# Recognition of endoribonuclease YbeY by a helical minibinder

The target is endoribonuclease YbeY from an unclassified Desulfotomaculum: MPVYVSSFLEPGANNEEELVRVTVEAVREVLSWGKASDLAEVSVVFVSEEYIQYLNNLYRKVDSPTDVLAFAMQEGESLVSMEEELILGDVIIALAVAEKQSVEQGHSLEQEVACLVVHGVLHLLGHDHQTDEEETTMREIEKEILEKLGWNVA

The starting binder has 81 residues: MKEELIEVLERAIDLMEESGDDPEVISELRAFLERVKRIDDREELRRLIRQMRERFRDEGNNQGYVFFRMASRAFSFFMSR

Modelled complex:
């Protein structure tokens, strides 16, 4: 399962290798849970709070920061090859927001990133949380996946 | 439409440069953006984005590949309507 991790943040952040590892493991676990193809492609991009706010406004008309955005690969053009059918989409994470949330929740940045990755990839697989029932179901799935990854979810 | 596409791409390139990405990659992305400005045909533009995305994937250049995945999404959002 190809997982591409990139950053639009200045280099020198500590634990970058650990964040990449946690991200890749979380993506793969969600894809396994969802029985995605072994060839399914996901990218995760770490960005600033300002950039994710820009994207949120541009694509969703919400001019505010958010912790995560998920952009499913919607083929608005004819599929040219089987490989394009395997691109699930992209998850965008505001690392500074994740840092604030980890302090608020009383767990590590790595755990918060795993939570956001799991949430974002579930959206790429077509899960949603528009209703209270959908939100409860999605949170139960997220907890199951995070516990399988070894995180202690309260 | 095309102006919004150009804005999204330019902002991403600026951020990649500020984050310290390879200057050769940045130079290629800026050359690509200049071509986008000159291409009027939607199908030609779609093909260019796809070709660049596939090239960067095949070369193993992850930052370029991620950029062109974003470019594909922006094109679908702004130019395919």
């Amino acid at each position: 399962m190809p997982v591409y991790v990139s950053s639009f943040l200045e280099p020198g952040a500590n634990n970058e290798e650990e964040l990449v590892r946690v991200t890749v493991e979380a993506v793969r676990e969600v894809l396994s849970w969802g029985k995605a193809s072994d060839l399914a492609e996901v990218s995760v991009v770490f960005v600033s709070e300002e950039y994710i706010q820009y994207l949120n406004n541009l694509y969703r008309k919400v001019d505010s920061p958010t912790d995560v955005l998920a952009f499913a690969m919607q083929e608005g053009e004819s599929l040219v090859s089987m490989e394009e059918e395997l691109i699930l989409g992209d998850v965008i994470i505001a690392l500074a927001v994740a840092e604030k949330q980890s302090v608020e929740q009383g767990h590590s940045l790595e755990q918060e990133v795993a939570c956001l990755v799991v949430h974002g990839v579930l959206h790429l697989l077509g899960h949603d949380h528009q209703t209270d029932e959908e939100e409860t179901t999605m949170r139960e799935i997220e907890k199951e996946i995070l516990e399988k990854l070894g995180w202690n979810v309260a | 439409m095309k102006e919004e596409l150009i804005e999204v791409l330019e902002r991403a390139i600026d951020l990649m440069e500020e984050s310290g990405d390879d200057p050769e990659v940045i130079s290629e992305l800026r050359a690509f953006l200049e071509r986008v400005k000159r291409i009027d045909d939607r199908e030609e533009l779609r093909r260019l984005i796809r070709q660049m995305r596939e090239r960067f994937r095949d070369e193993g250049n992850n930052q370029g590949y991620v950029f062109f995945r974003m470019a594909s999404r922006a094109f679908s959002f702004f130019m395919s309507r």

The site has a hydrophobic face, where binder helices 1 and 4 meet target F8, Y51, Y54, L58 and Y59, and an acidic side that includes target E41, E83, E84 and D90. All structures and binding effects here are inferred by computation, not observed in experiments.

Each variant is built on and compared with the baseline, the best design so far. Its changes carry forward only if it becomes the new baseline.

## Helices 3 and 4

Variant 1 makes the changes R46N and F77H. Binder R46 forms a salt bridge with target E77, and binder F77 rests against target Y59. The variant comes out behind in the prediction. H77 still meets the tyrosine, but N46 has no lasting partner. Either the lost charge pair or the more polar ring could be responsible.

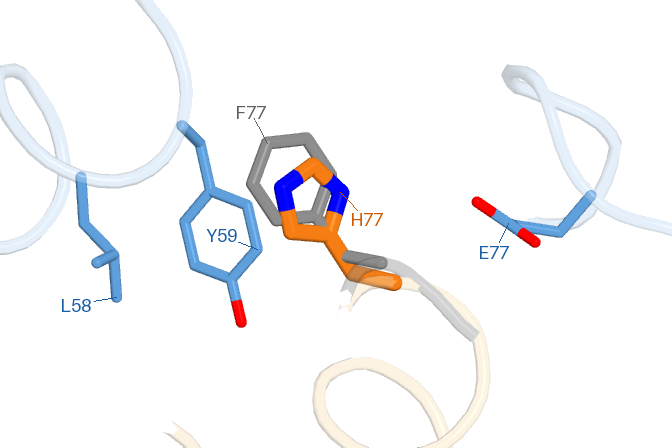
F77H near target L58, Y59 and E77, with the old side chain gray, the new one orange and target residues blue. These views use one predicted model apiece and draw its polar contacts as dashes; a bond that most other predictions lack is treated as absent in the text.

Variant 2 combines R46G, Y65W and M70L. Besides the R46 salt bridge, this involves Y65, which touches target Y4 and hydrogen-bonds to target E41, and M70, which lies on target F8 and Y51. The set is predicted to diminish binding greatly. The salt bridge and hydrogen bond disappear, W65 meets target Y4 and S43, and L70 only grazes target Y51. The binder shifts and helix 1 loses part of its hold on target F8, perhaps to accommodate the larger tryptophan.

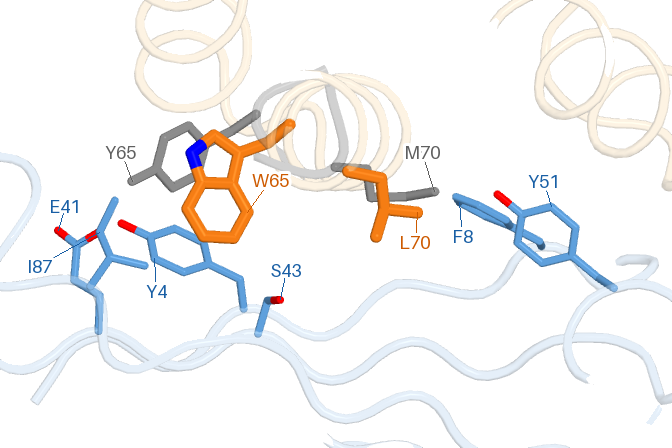
Y65W and M70L among target Y4, F8, E41, S43 and Y51.

## The binder loop and neighboring helices

Variant 3 introduces R11E and D21R. R11 lies against target Y51 and Y54, while D21, in the loop after helix 1, has no stable contact. The pair is predicted to boost binding and becomes the baseline. E11 keeps both tyrosines. R21 packs against target S7 and P11, hydrogen-bonds to the backbone of target L9 and pairs with target E16. Arginine's reach and charge probably explain the gain, although neither change is tested alone.

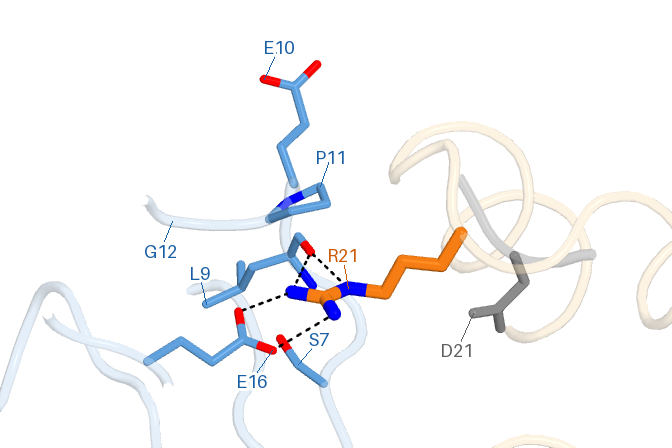
D21R beside target S7, L9, P11 and E16.

Variant 4 carries M16I, R73K and F78R. M16 touches target F8, R73 meets target Y59, F71 and D90, and F78 covers target L58. It comes out far behind in the prediction. I16 keeps its partner, while K73 loses the salt bridge to target D90 and bonds to the backbone of target A72. R78 still reaches target L58 but brings positive charge near target K61, a plausible source of repulsion.

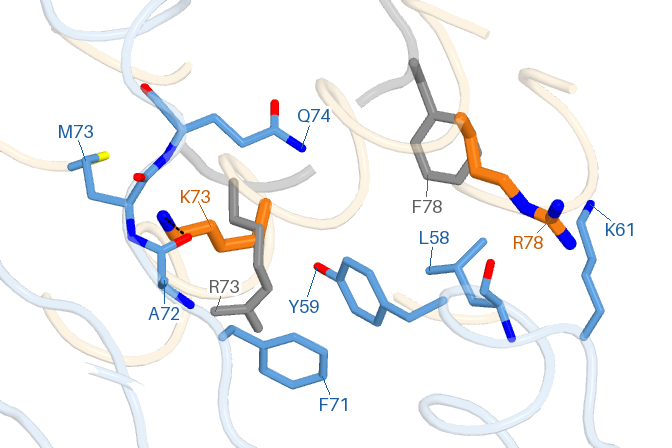
R73K and F78R with target L58, Y59, K61, F71 and A72.

In variant 5, R21Q replaces the arginine spanning target S7 to E16, and R57D replaces one that brushes target Y4, E41 and E83. Predicted binding diminishes sharply. Q21 makes only a hydrogen bond to the backbone of target S7. D57 bonds to target Y4 but sits near the like charge of target E41, so both changes may contribute.

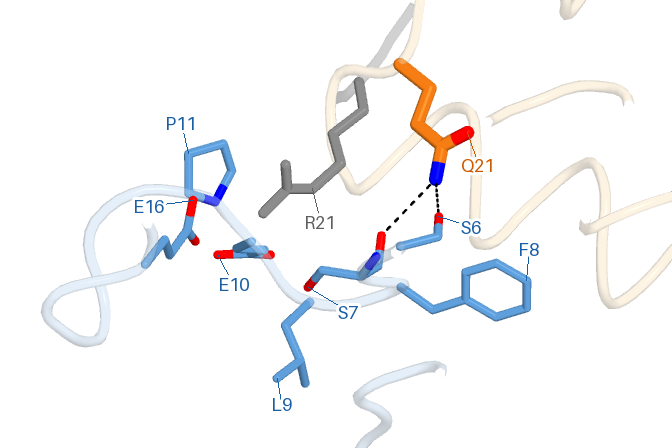
R21Q near target S7, L9, P11 and E16.

Variant 6 makes R21E, R42I and S76A. R21 holds the target loop and target E16, while R42 and S76 engage target E77 through a salt bridge and a backbone hydrogen bond. The prediction puts it far behind. E21 and I42 find no steady partners, and A76 hardly reaches the target. Glutamate seems ill suited to approach target E16, though the other losses may matter too.

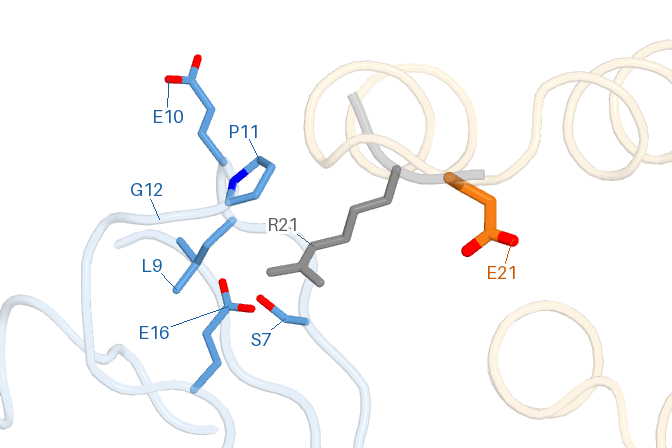
R21E near target L9, E10, P11 and E16.

## The aromatic face and its acidic border

Variant 7 brings A12L, L15V and M70L. A12 scarcely reaches target F8 and Y51, L15 touches the tyrosine, and M70 touches both. It comes out ahead in the prediction and becomes the baseline. L12 and V15 each meet both rings, and binder L70 and V66 lie against target F8. Together the changes probably improve the hydrophobic fit. M70L also appears in variant 2, so its value may depend on its neighbors.

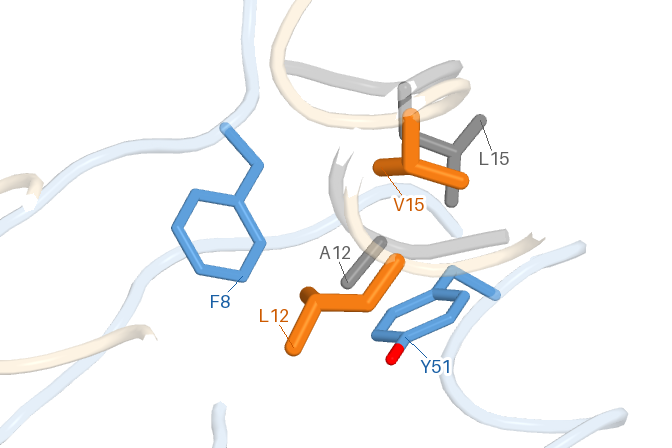
L15V and A12L with target F8 and Y51.

Variant 8 combines E18P, R53E and R73E. E18 skims target E10, R53 pairs with target E84, and R73 now contacts target Y59, F71 and A72. Predicted binding is essentially unchanged. P18 stays peripheral, E53 loses the salt bridge, and E73 retains only target F71, suggesting that neither positive charge is essential.

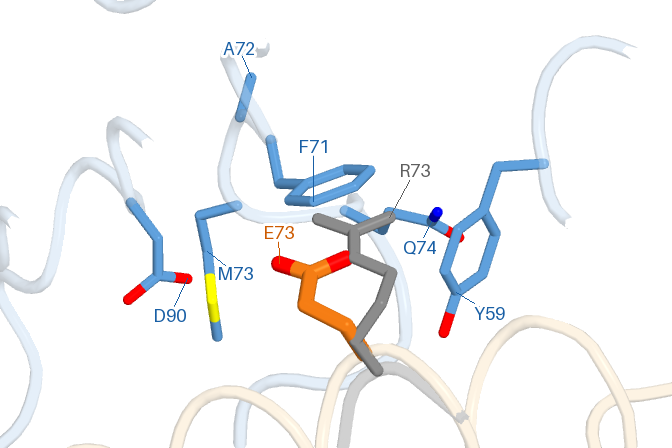
R73E among target Y59, F71, A72 and D90.

Variant 9 makes E7F, R69S and S80N. Binder E7 grazes target Y54, and S80 has no regular partner. R69 forms salt bridges with target E41 and D90 and also contacts target S43 and G89. The variant comes out level in the prediction. F7 and N80 remain marginal, while S69 hydrogen-bonds to target D90. New contacts from binder R57 and N62 to target Y4 may offset the lost bridges.

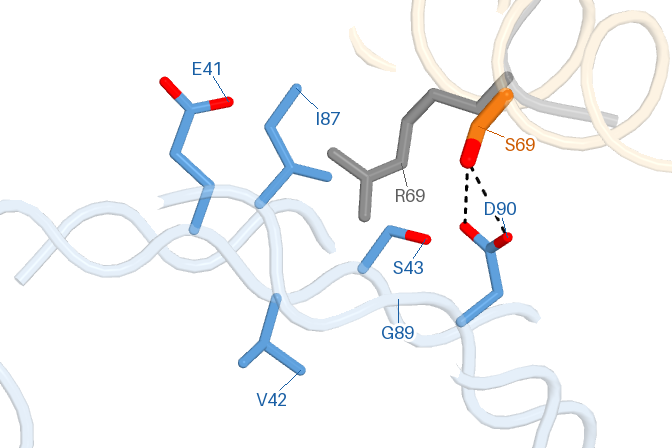
R69S near target E41, S43, G89 and D90.

## Around the target's N-terminal loop

Variant 10 pairs R21Y with R69A, replacing the arginine that reaches target E16 and the one between target E41 and D90. This is predicted to diminish binding greatly. Y21 contacts target S6, S7 and F8 but cannot form a salt bridge, and A69 makes little contact. Since serine is tolerated at 69, losing R21 is the likelier cause, although alanine also lacks serine's hydroxyl.

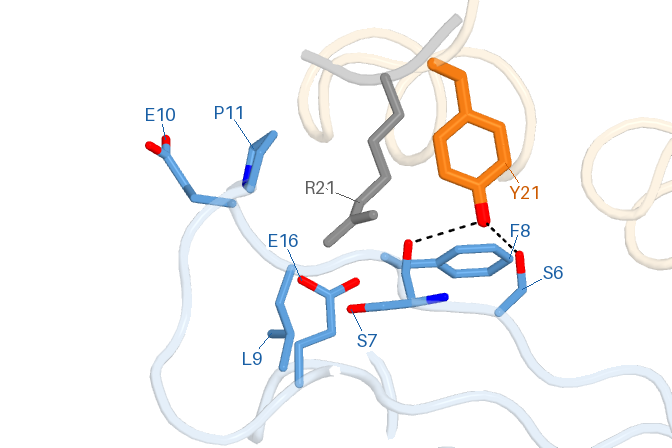
R21Y beside target S6, S7, F8 and E16.

Variant 11 introduces E11L and S19Y. E11 rests on target Y51 and Y54, and S19 on target F8 and L9. It falls far behind in the prediction. L11 keeps both tyrosines, but Y19 lies against target L9 and E10, and binder V15 loses both its aromatic partners. A large ring at 19 may keep helix 1 from seating closely.

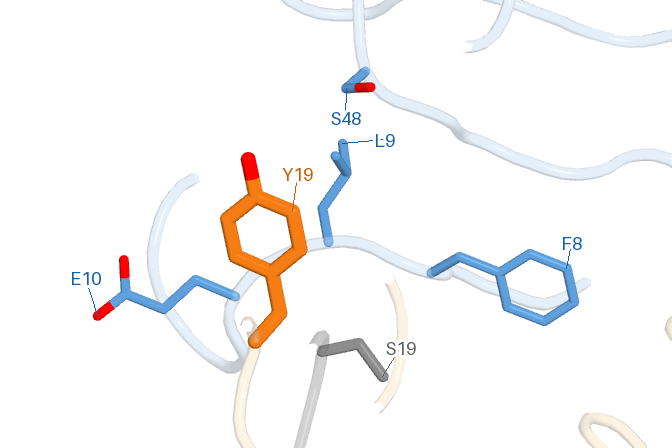
S19Y with target F8, L9 and E10.

## The target's tyrosines and nearby strands

Variant 12 carries R50Q, Q63N and R73F. R50 touches target V80, Q63 bonds to the backbone of target S7, and R73 meets target Y59, F71 and A72. The prediction hardly moves. Q50 makes only glancing contact, N63 engages target S6 and F8, and F73 retains both aromatic neighbors. Position 73 again seems not to need a positive charge.

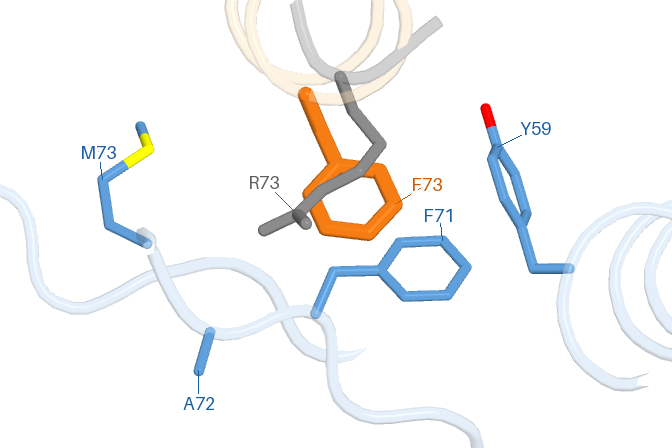
R73F among target Y59, F71, A72 and M73.

In variant 13, E11V and F78V alter residues lying on target Y51 and Y54 and on target L58, respectively. Predicted binding holds steady. V11 keeps the tyrosines and V78 loses contact, but binder F77 now reaches target L58, which may compensate.

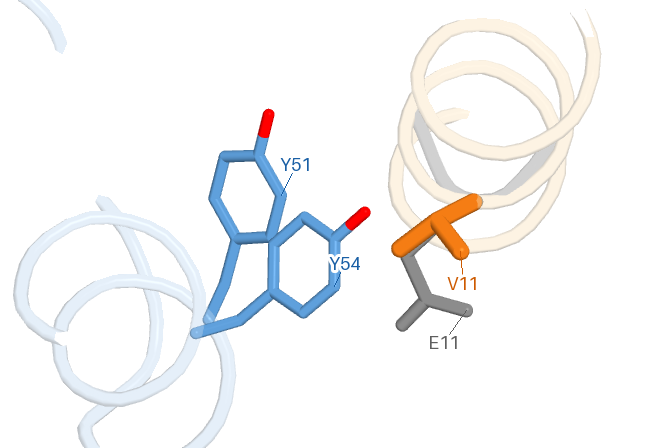
E11V beside target Y51 and Y54.

Variant 14 makes V15T and F77Y, where V15 touches target F8 and Y51 and F77 touches target Y59. It draws level with the baseline in the prediction. T15 keeps only target Y51, and Y77 stays on target Y59. Both changes roughly preserve shape, which may be why the added hydroxyls are tolerated.

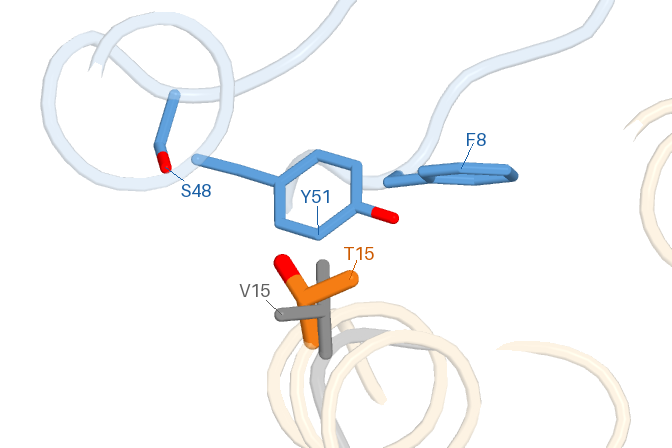
V15T with target F8, S48 and Y51.

Variant 15 combines E11V, Q63M and R69S. The old residues contact, in turn, target Y51 and Y54, the backbone of target S7, and target E41 and D90. No clear change in binding is predicted. V11 keeps its partners, M63 meets target F8, and S69 bonds to target D90. As in variant 9, binder N62 gains contacts with target Y4 and V5, possibly balancing the losses.

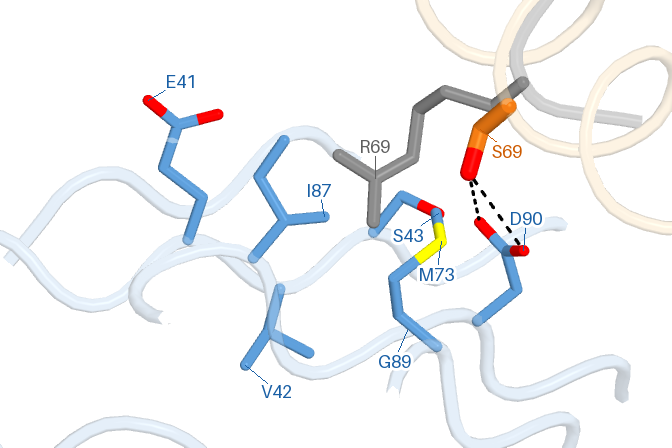
R69S among target E41, S43, M73 and D90.

Variant 16 introduces E11Y, at the contact with target Y51 and Y54, and R57L, where arginine only brushes target Y4 and E83. The predicted result is about even. Y11 meets the same tyrosines and L57 settles against target Y4, so extra hydrophobic surface here appears to add little.

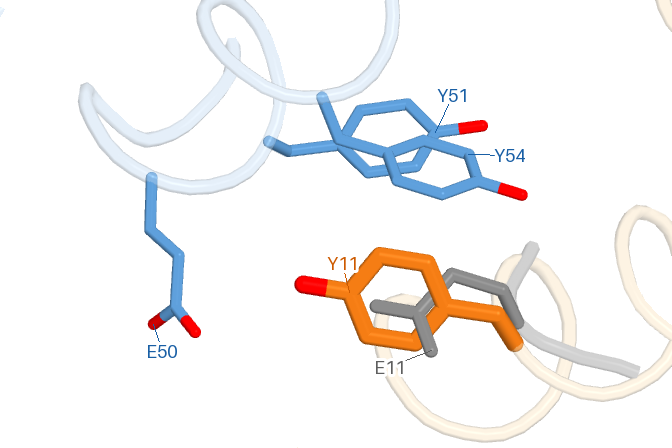
E11Y near target E50, Y51 and Y54.

## Helix 1 and the edges of the site

Variant 17 makes M16L, R21K and F77M. M16 touches target F8, R21 contacts target S7, L9, P11 and E16, and F77 touches target Y59. The set is predicted to diminish binding. L16 and M77 keep their partners, but K21 retains only the backbone bond to target L9. Charge alone seems a poor substitute for arginine's longer reach and flat guanidinium group.

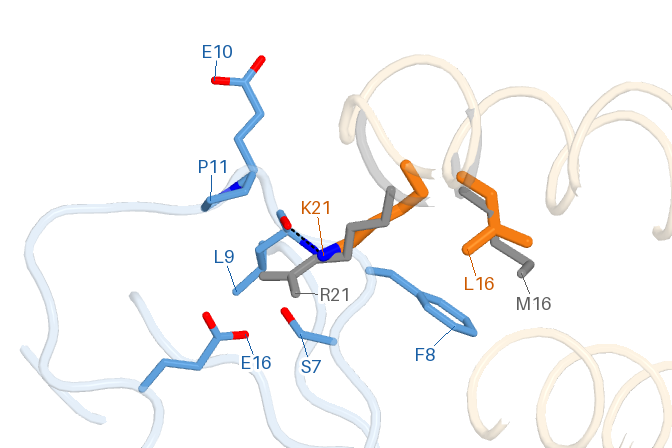
R21K and M16L with target S7, F8, L9, P11 and E16.

Variant 18 pairs E11F with E18H. E11 lies on target Y51 and Y54, and E18 skims target E10. It comes out far behind in the prediction. Both new residues keep those contacts. Binder V15 loses target F8, but that also happens without penalty in variant 12, so the contacts do not explain this result.

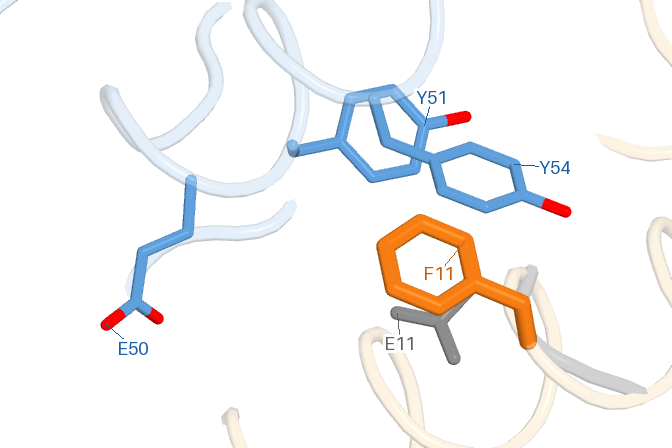
E11F near target E50, Y51 and Y54.

Variant 19 carries M16V, R50K and E54Q. M16 meets target F8, R50 meets target V80, and binder E54 sits near the like-charged target E83. Predicted binding stays about the same. V16 and K50 keep their partners, and Q54 removes the apparent repulsion, which was perhaps weak to begin with.

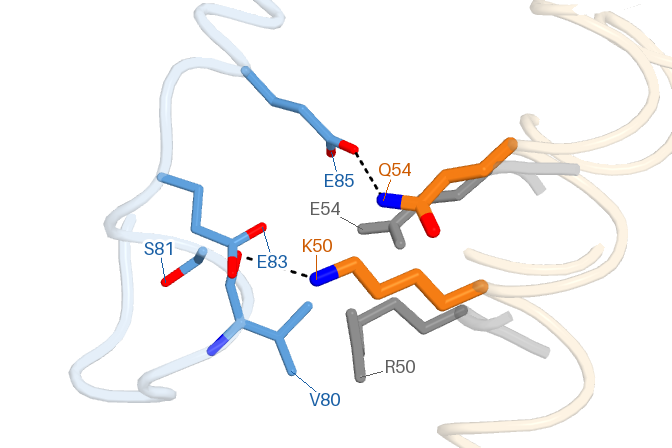
R50K and E54Q beside target V80, S81, E83 and E85.

## The whole interface

The best design is variant 7, which carries R11E, A12L, L15V, D21R and M70L and comes out far ahead of the start in the prediction, with a confidently modelled interface: MKEELIEVLEELIDVMEESGRDPEVISELRAFLERVKRIDDREELRRLIRQMRERFRDEGNNQGYVFFRLASRAFSFFMSR

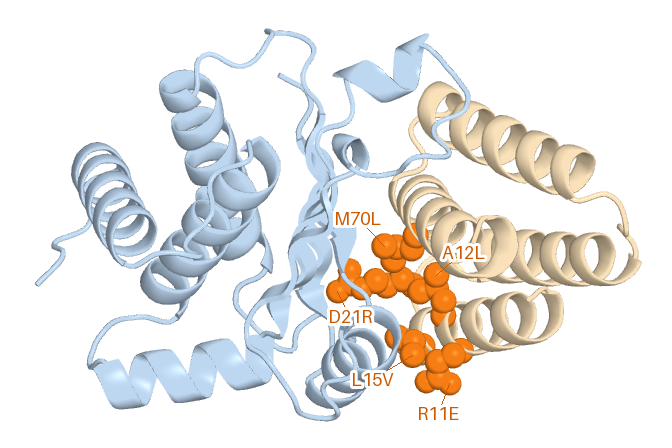
The final complex, with the target pale blue, the binder pale orange and side chains that differ from the start as orange spheres.

The predictions favor two features above all. One is arginine at binder position 21, reaching along the target loop to target E16. Every variant that replaces it falls behind, though each carries other changes too. The other is aliphatic packing around target F8 and Y51, supplied jointly by binder L12, V15 and L70, with M16 and V66 alongside.

Binder Y65 and R69 extend the modelled interface across the target strands, although serine can serve at 69. Position 73 accepts acidic or aromatic side chains against target F71, and position 77 accepts phenylalanine or tyrosine against target Y59. Many salt bridges appear dispensable.

Judging from combined changes, the predictions favor keeping binder position 19 small and avoiding tryptophan at 65, positive charge at 78 near target K61, negative charge at 57 near target E41, and the pairing of F11 with H18.